Researcher: The target is a DUF768 domain-containing protein from the Rhizobium/Agrobacterium group: MSTDLTRIRNAGWTLWDPIGLKDGAQPPEEAVDEYDSYLLQVIDMLRHGEPVEMAIDFLMEIESEHMALGPQPDARDRATETVEALQELA

The starting design is an 84-residue minibinder: MSKLLRELRKRFKLIYRYKVVEPAKDPEIRARQRELLRELENAESRETMVRIMSEMLELMKSVPEVSERSANMLRNIFSSVKAQ

How does it sit?

Modeller: All structures and outcomes here are computed predictions, with no experimental measurement behind them. The binder's first helix lies across target I19, L21 and M67 and pairs basic side chains with target E30, D33 and E34. Its fourth helix meets the target loops around P18 and L69. Each candidate modifies the template, meaning the best design so far.

Researcher: Binder L14 rests against target L21, E30 and A31, R17 pairs with target E30, and K19 hydrogen-bonds to the target's G20 backbone. What do L14R, R17Y and K19R do together?

Modeller: They are predicted to be strongly deleterious. The binder cannot be placed reliably, so contacts offer no explanation.

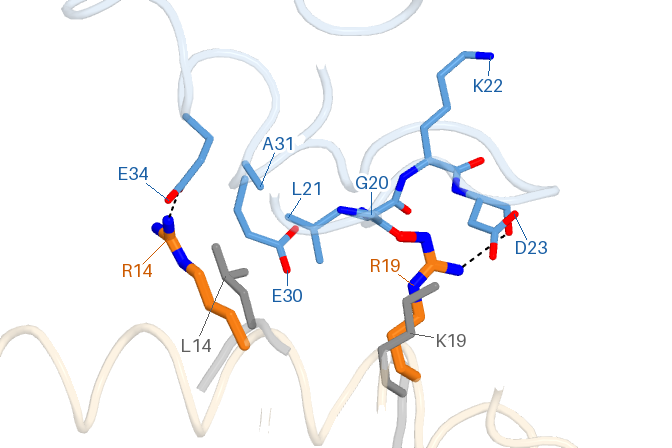
L14R and K19R near target G20, L21 and E30, with old side chains gray, new ones orange and target residues blue. These views use one predicted model apiece and draw its polar contacts as dashes; the discussion ignores those that don't recur across predictions.

Researcher: What about R11M? The arginine touches target I19 and M67, forms a salt bridge with target E34 and hydrogen-bonds to target Y38.

Modeller: That substitution is computed to be unfavorable. Methionine keeps the hydrophobic contacts but loses the polar ones, apparently without enough compensation. Binder N76 and I77 also lose packing.

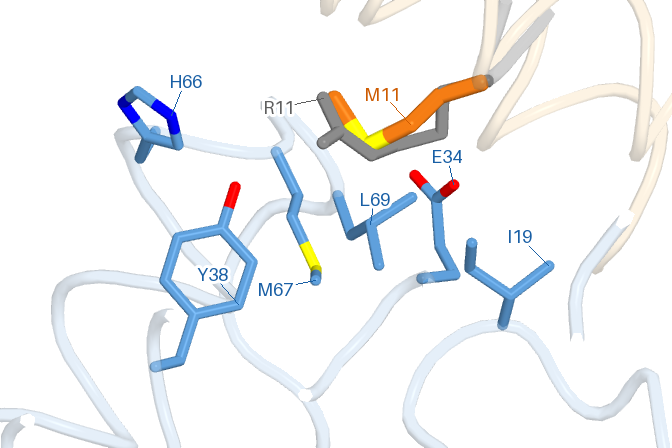
R11M beside target I19, E34, Y38 and M67.

Researcher: Binder M73 lies against target I19 and L69, while N76 touches that leucine and bonds to its backbone. How do M73T and N76R fare?

Modeller: The pair is computed to be highly unfavorable. Arginine preserves the asparagine's contacts, but threonine misses target I19, and binder I77 leaves target A68. Thinner hydrophobic coverage may be responsible.

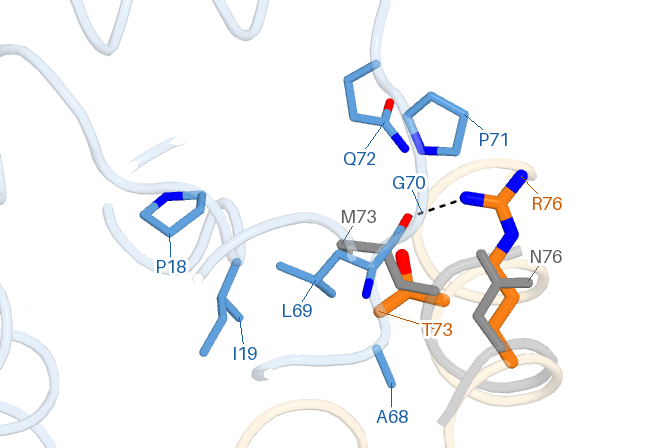
M73T and N76R near target I19, A68 and L69.

Researcher: And M73V at that same site, with E7D? Binder E7 only grazes target Y38 and H66.

Modeller: The predicted effect is strongly deleterious. Aspartate has no lasting contact, and valine reaches only target L69. Like threonine, it is short and beta-branched, perhaps a poor shape for reaching target I19, though neither candidate isolates position 73.

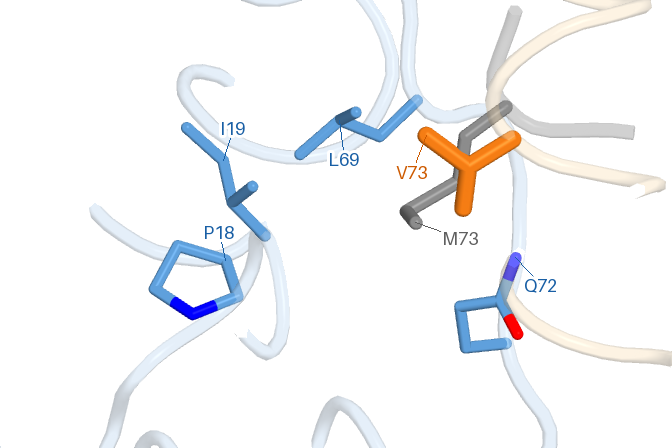
M73V beside target I19 and L69.

Researcher: Take L14H with R69Q. Binder L14 covers target L21, E30 and A31, and R69 bonds to the target's P18 backbone, near the like-charged target R78.

Modeller: This candidate is computed to be very unfavorable. No dependable arrangement emerges, which leaves the cause open.

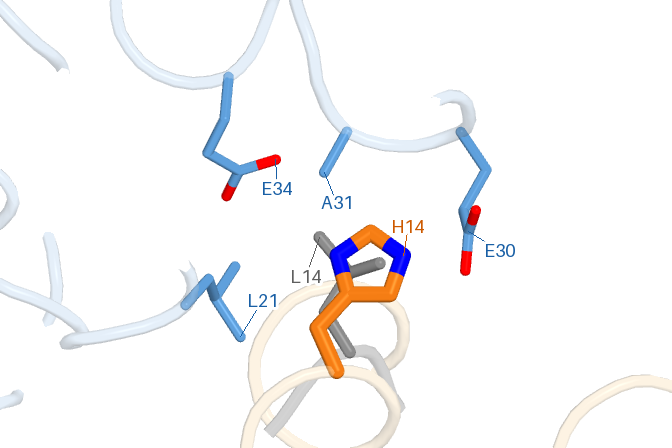
L14H among target L21, E30, A31 and E34.

Researcher: Binder Y18 leans on target L21 and P28 and hydrogen-bonds to target E30, while N76 holds target L69. What of Y18N with N76H?

Modeller: Together they are predicted to be deleterious. N18 retains only target L21, and H76 touches target L69 and G70 without the backbone bond. Lost hydrogen bonding at either site could contribute.

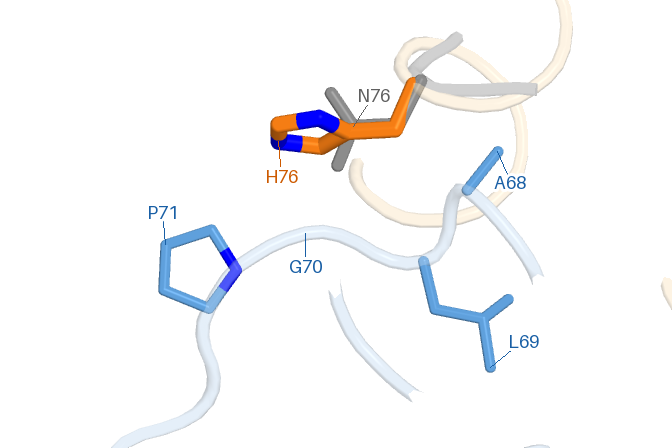
N76H beside target L69 and G70.

Researcher: I15V shortens a side chain that rests on target I19. Does it matter?

Modeller: It is predicted to be neutral, so the template stays. Valine only brushes target I19, but contacts shift elsewhere, including a new salt bridge from binder R69 to target D74, which may compensate.

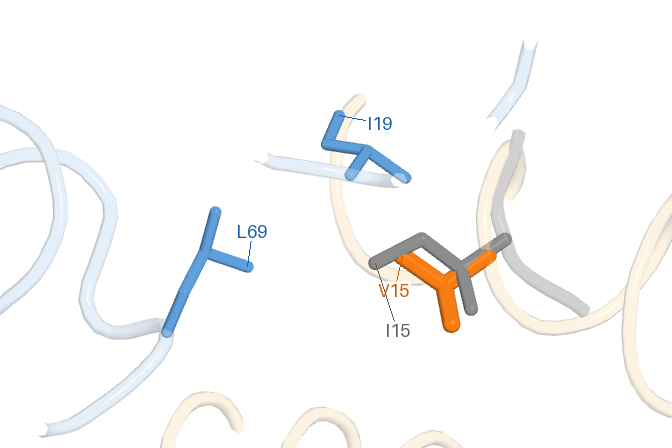
I15V near target I19 and L69.

Researcher: What about Y18R alone, replacing the tyrosine that meets target L21, P28 and E30?

Modeller: It is computed to be unfavorable. Arginine keeps only target L21 and, despite its charge, does not pair with target E30. Tyrosine's rigid ring and hydroxyl probably fit this loop better.

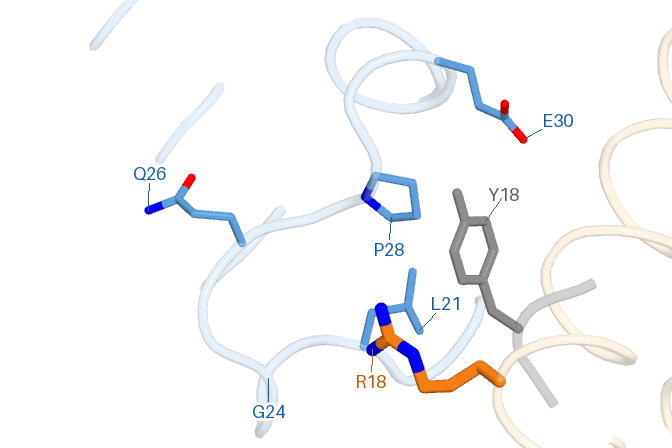
Y18R near target L21, P28 and E30.

Researcher: Consider R11L with R17K. Binder R11 contacts target I19, E34, Y38 and M67, and R17 pairs with target E30.

Modeller: This candidate is predicted to be beneficial and becomes the template. Leucine nestles against target I19, E34 and M67, while lysine preserves the bridge to target E30. Leucine may fit this partly hydrophobic patch better than flexible methionine, but R17K could share the credit.

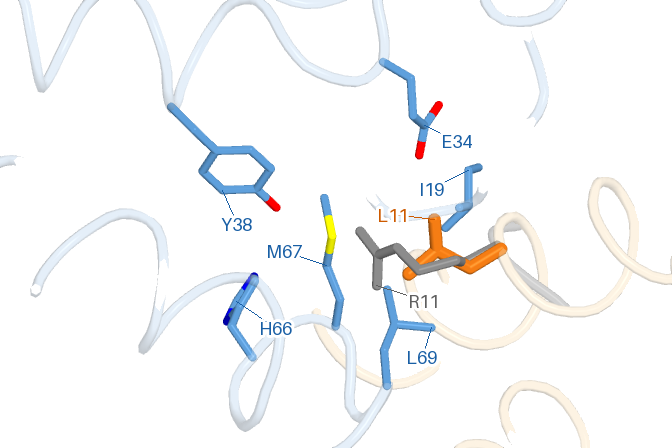
R11L beside target I19, E34 and M67.

Researcher: Binder L4 just skims target H66. What does L4R do?

Modeller: It is computed to be favorable and is carried forward. Arginine hydrogen-bonds to the backbone of target E65 and H66, probably because its long side chain can reach carbonyls exposed near the end of that helix.

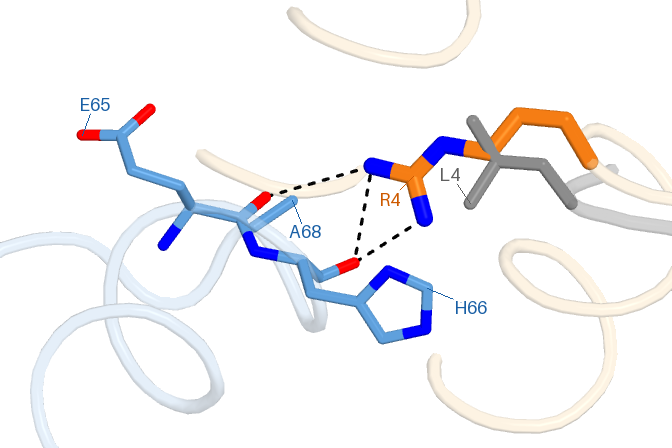
L4R near target E65, H66 and A68.

Researcher: Suppose L14V, K19R and N76Y come together. The original residues meet the target's L21 patch, G20 backbone and L69, respectively.

Modeller: The combination is predicted to be strongly deleterious. Valine scarcely reaches target L21 and E30, while arginine keeps its backbone bond. Tyrosine spreads over target A68, L69 and G70 but loses the hydrogen bond. Positions 14 and 76 are the likelier causes.

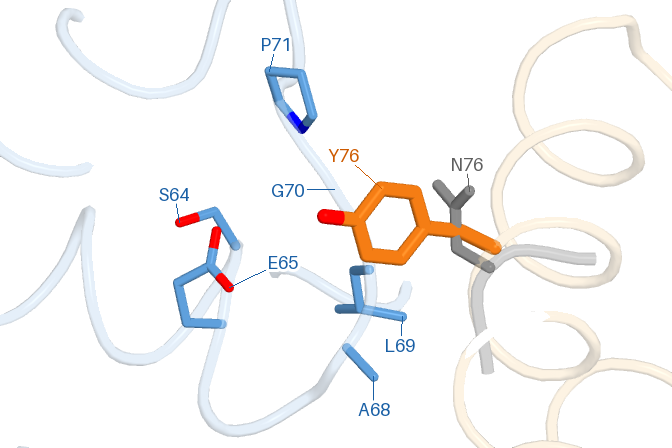
N76Y beside target A68, L69 and G70.

Researcher: And K3L, where the lysine has no persistent target contact?

Modeller: The predicted effect is neutral, and K3 stays. Leucine does not engage the target either, which probably explains the indifference.

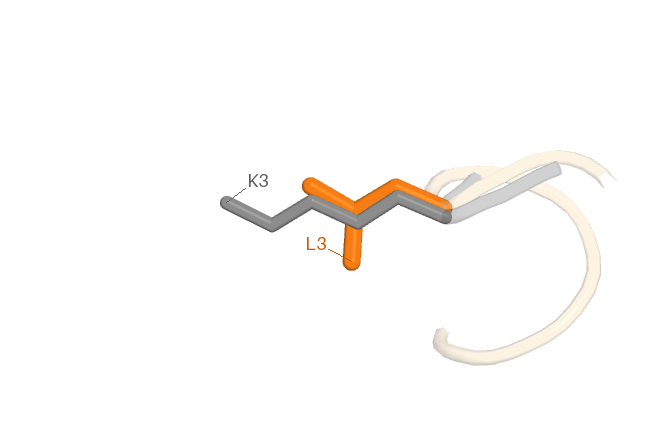
K3L, with no target residue close enough to show.

Researcher: Binder L11 sits on target I19 and M67, and M73 on target I19 and L69. How does L11R with M73K compare?

Modeller: It is predicted to be neutral, leaving the template unchanged. Arginine touches target M67 and bonds to target Y38. Lysine keeps target L69 and bonds to the backbone of target P18 and I19. Those bonds might offset a cost of giving up L11.

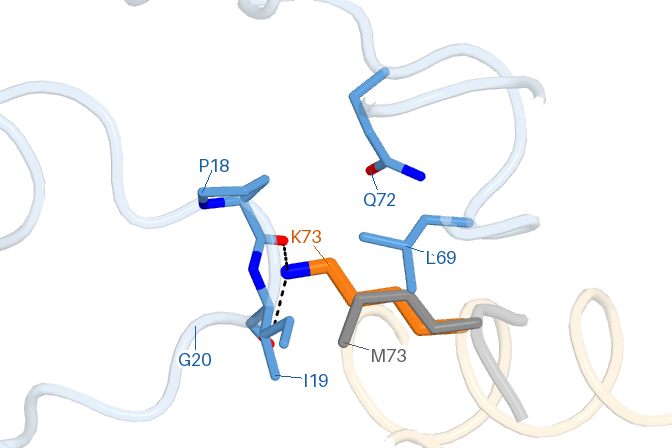
M73K near target P18, I19 and L69.

Researcher: What about T48E, in the third helix, where threonine has no stable partner on the target?

Modeller: That is computed to be neutral and is not kept. Glutamate also stays out of the interface, presumably why it changes little.

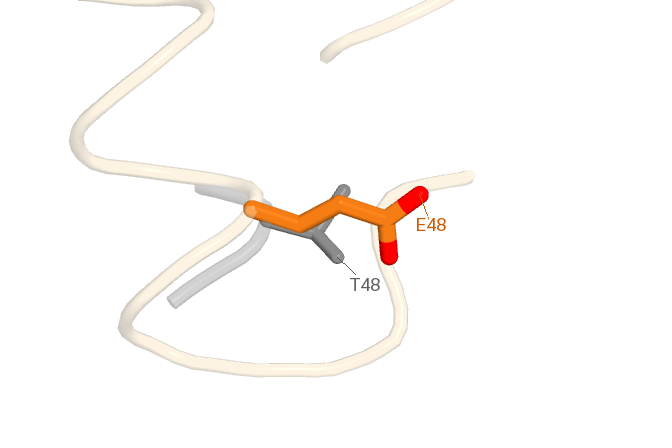
T48E, with no target residue within drawing range.

Researcher: Binder K10 pairs with target E34, M73 covers target I19 and L69, and S80 grazes target A68. What follows from K10R, M73N and S80A?

Modeller: They are predicted to be beneficial together, and all enter the template. Arginine keeps the salt bridge and adds a bond to the target's E30 backbone. Asparagine bonds to the target's I19 backbone while touching target L69, and alanine remains peripheral. Binder K13 also gains a bridge to target E30. The added backbone bonds plausibly help, though no substitution is isolated.

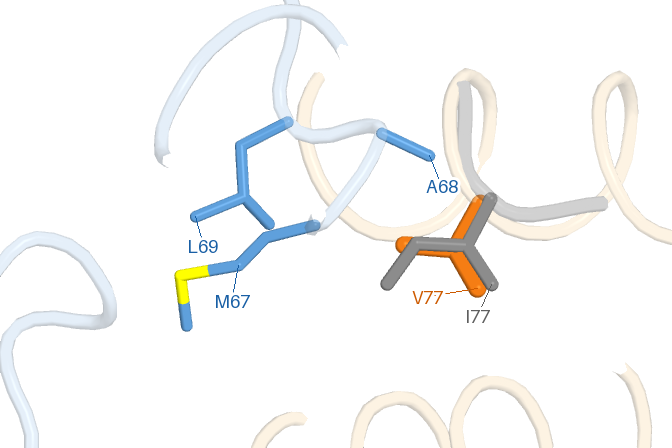
M73N beside target P18, I19 and L69.

Researcher: That candidate and its template change belong later in the order. Staying with the template that still has K10, M73 and S80, what of R4D with I77V? Binder R4 bonds to the backbone of target E65 and H66, and I77 touches target A68 and L69.

Modeller: The pair is computed to be highly unfavorable. Aspartate loses contact, and valine keeps only target A68. A carboxylate cannot donate hydrogen bonds to carbonyls and may be repelled by target E65, though reduced packing could also matter.

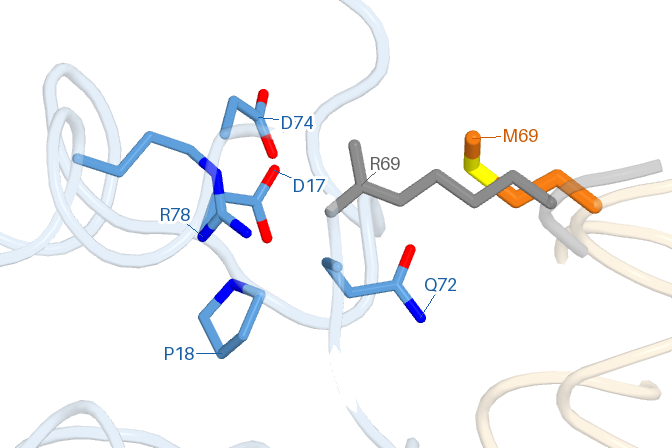
I77V near target M67, A68 and L69.

Researcher: On that same template, take L14A with R69M. Binder L14 covers target L21, E30 and A31, while R69 bonds to the target's P18 backbone and pairs with target D74.

Modeller: They are predicted to be strongly deleterious. Without a trustworthy placement, contacts cannot say why. The K10R, M73N and S80A candidate follows this one and supplies the template from here.

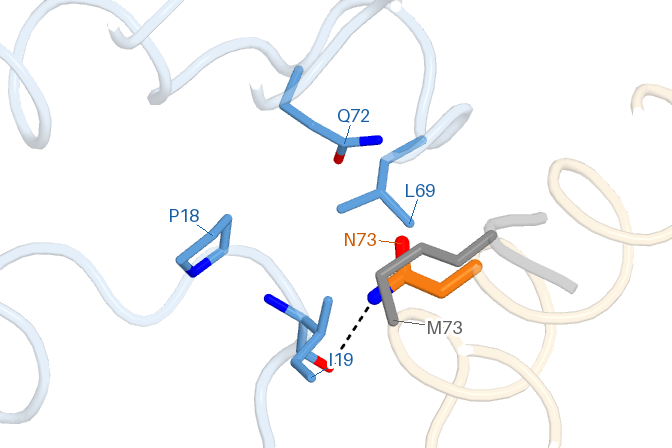
R69M near target P18, D74 and R78.

Researcher: What of K13A with I52V? Binder K13 pairs with target E30, and I52 has no regular target contact.

Modeller: The computed result is neutral, so neither is kept. Neither new residue engages the target. The lost bridge may be dispensable because other binder residues already surround target E30.

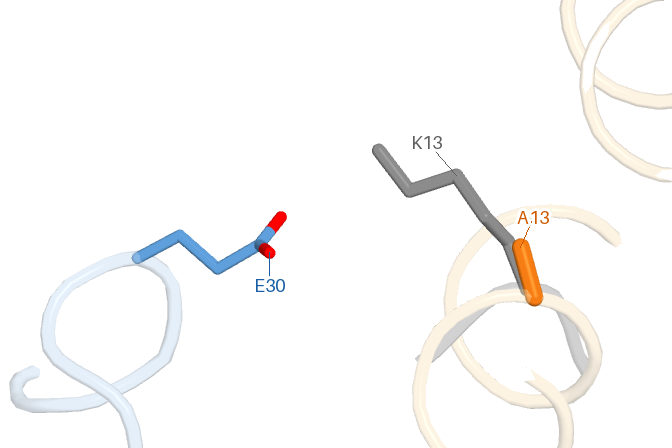
K13A near target E30.

Researcher: And R4Y with L14Q? Binder R4 holds the backbone of target E65 and H66, and L14 contacts target L21, E30, A31 and E34.

Modeller: This is computed to be very unfavorable. Tyrosine preserves the arginine's contacts, but glutamine keeps only target L21, and neighboring binder residues lose contacts with target E30. That suggests L14Q is the main cause, without proving it.

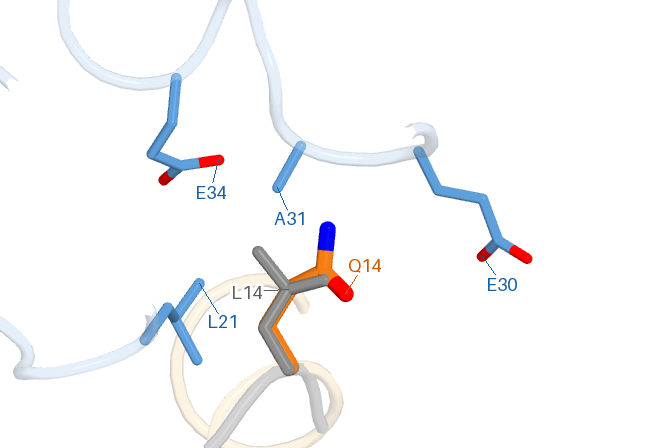
L14Q among target L21, E30, A31 and E34.

Researcher: Which design comes out best overall?

Modeller: The one carrying L4R, K10R, R11L, R17K, M73N and S80A, computed to be far more favorable than the start, with a confidently predicted interface: MSKRLRELRRLFKLIYKYKVVEPAKDPEIRARQRELLRELENAESRETMVRIMSEMLELMKSVPEVSERSANNLRNIFSAVKAQ

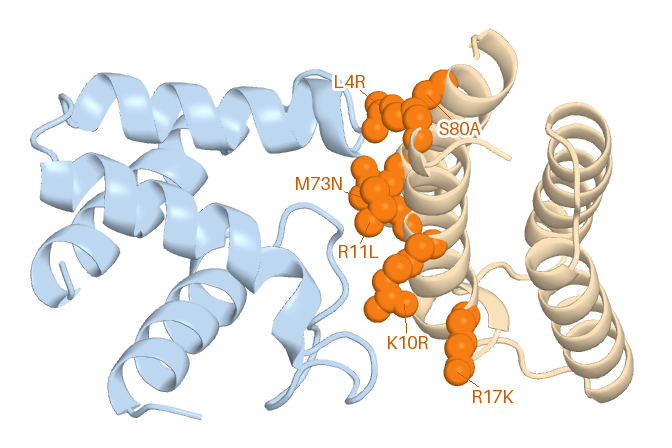
The final complex, with the target pale blue, the binder pale orange and side chains that differ from the start as orange spheres.

Researcher: What does this target want from a binder?

Modeller: The predictions favor a hydrophobic center, with binder L11 and I15 over target I19, L14 against target L21 and A31, and Y18 spanning target P28 and E30. Around it, they favor basic residues at binder positions 10 and 17, facing target E34 and E30, and hydrogen-bond donors at 4, 69, 73 and 76 that reach exposed target backbone.

They disfavor methionine at binder position 11 and arginine at 18. With less certainty, since these substitutions come in combinations, they also argue against an acid at 4, short beta-branched residues at 73, and replacing L14 with anything smaller or more polar.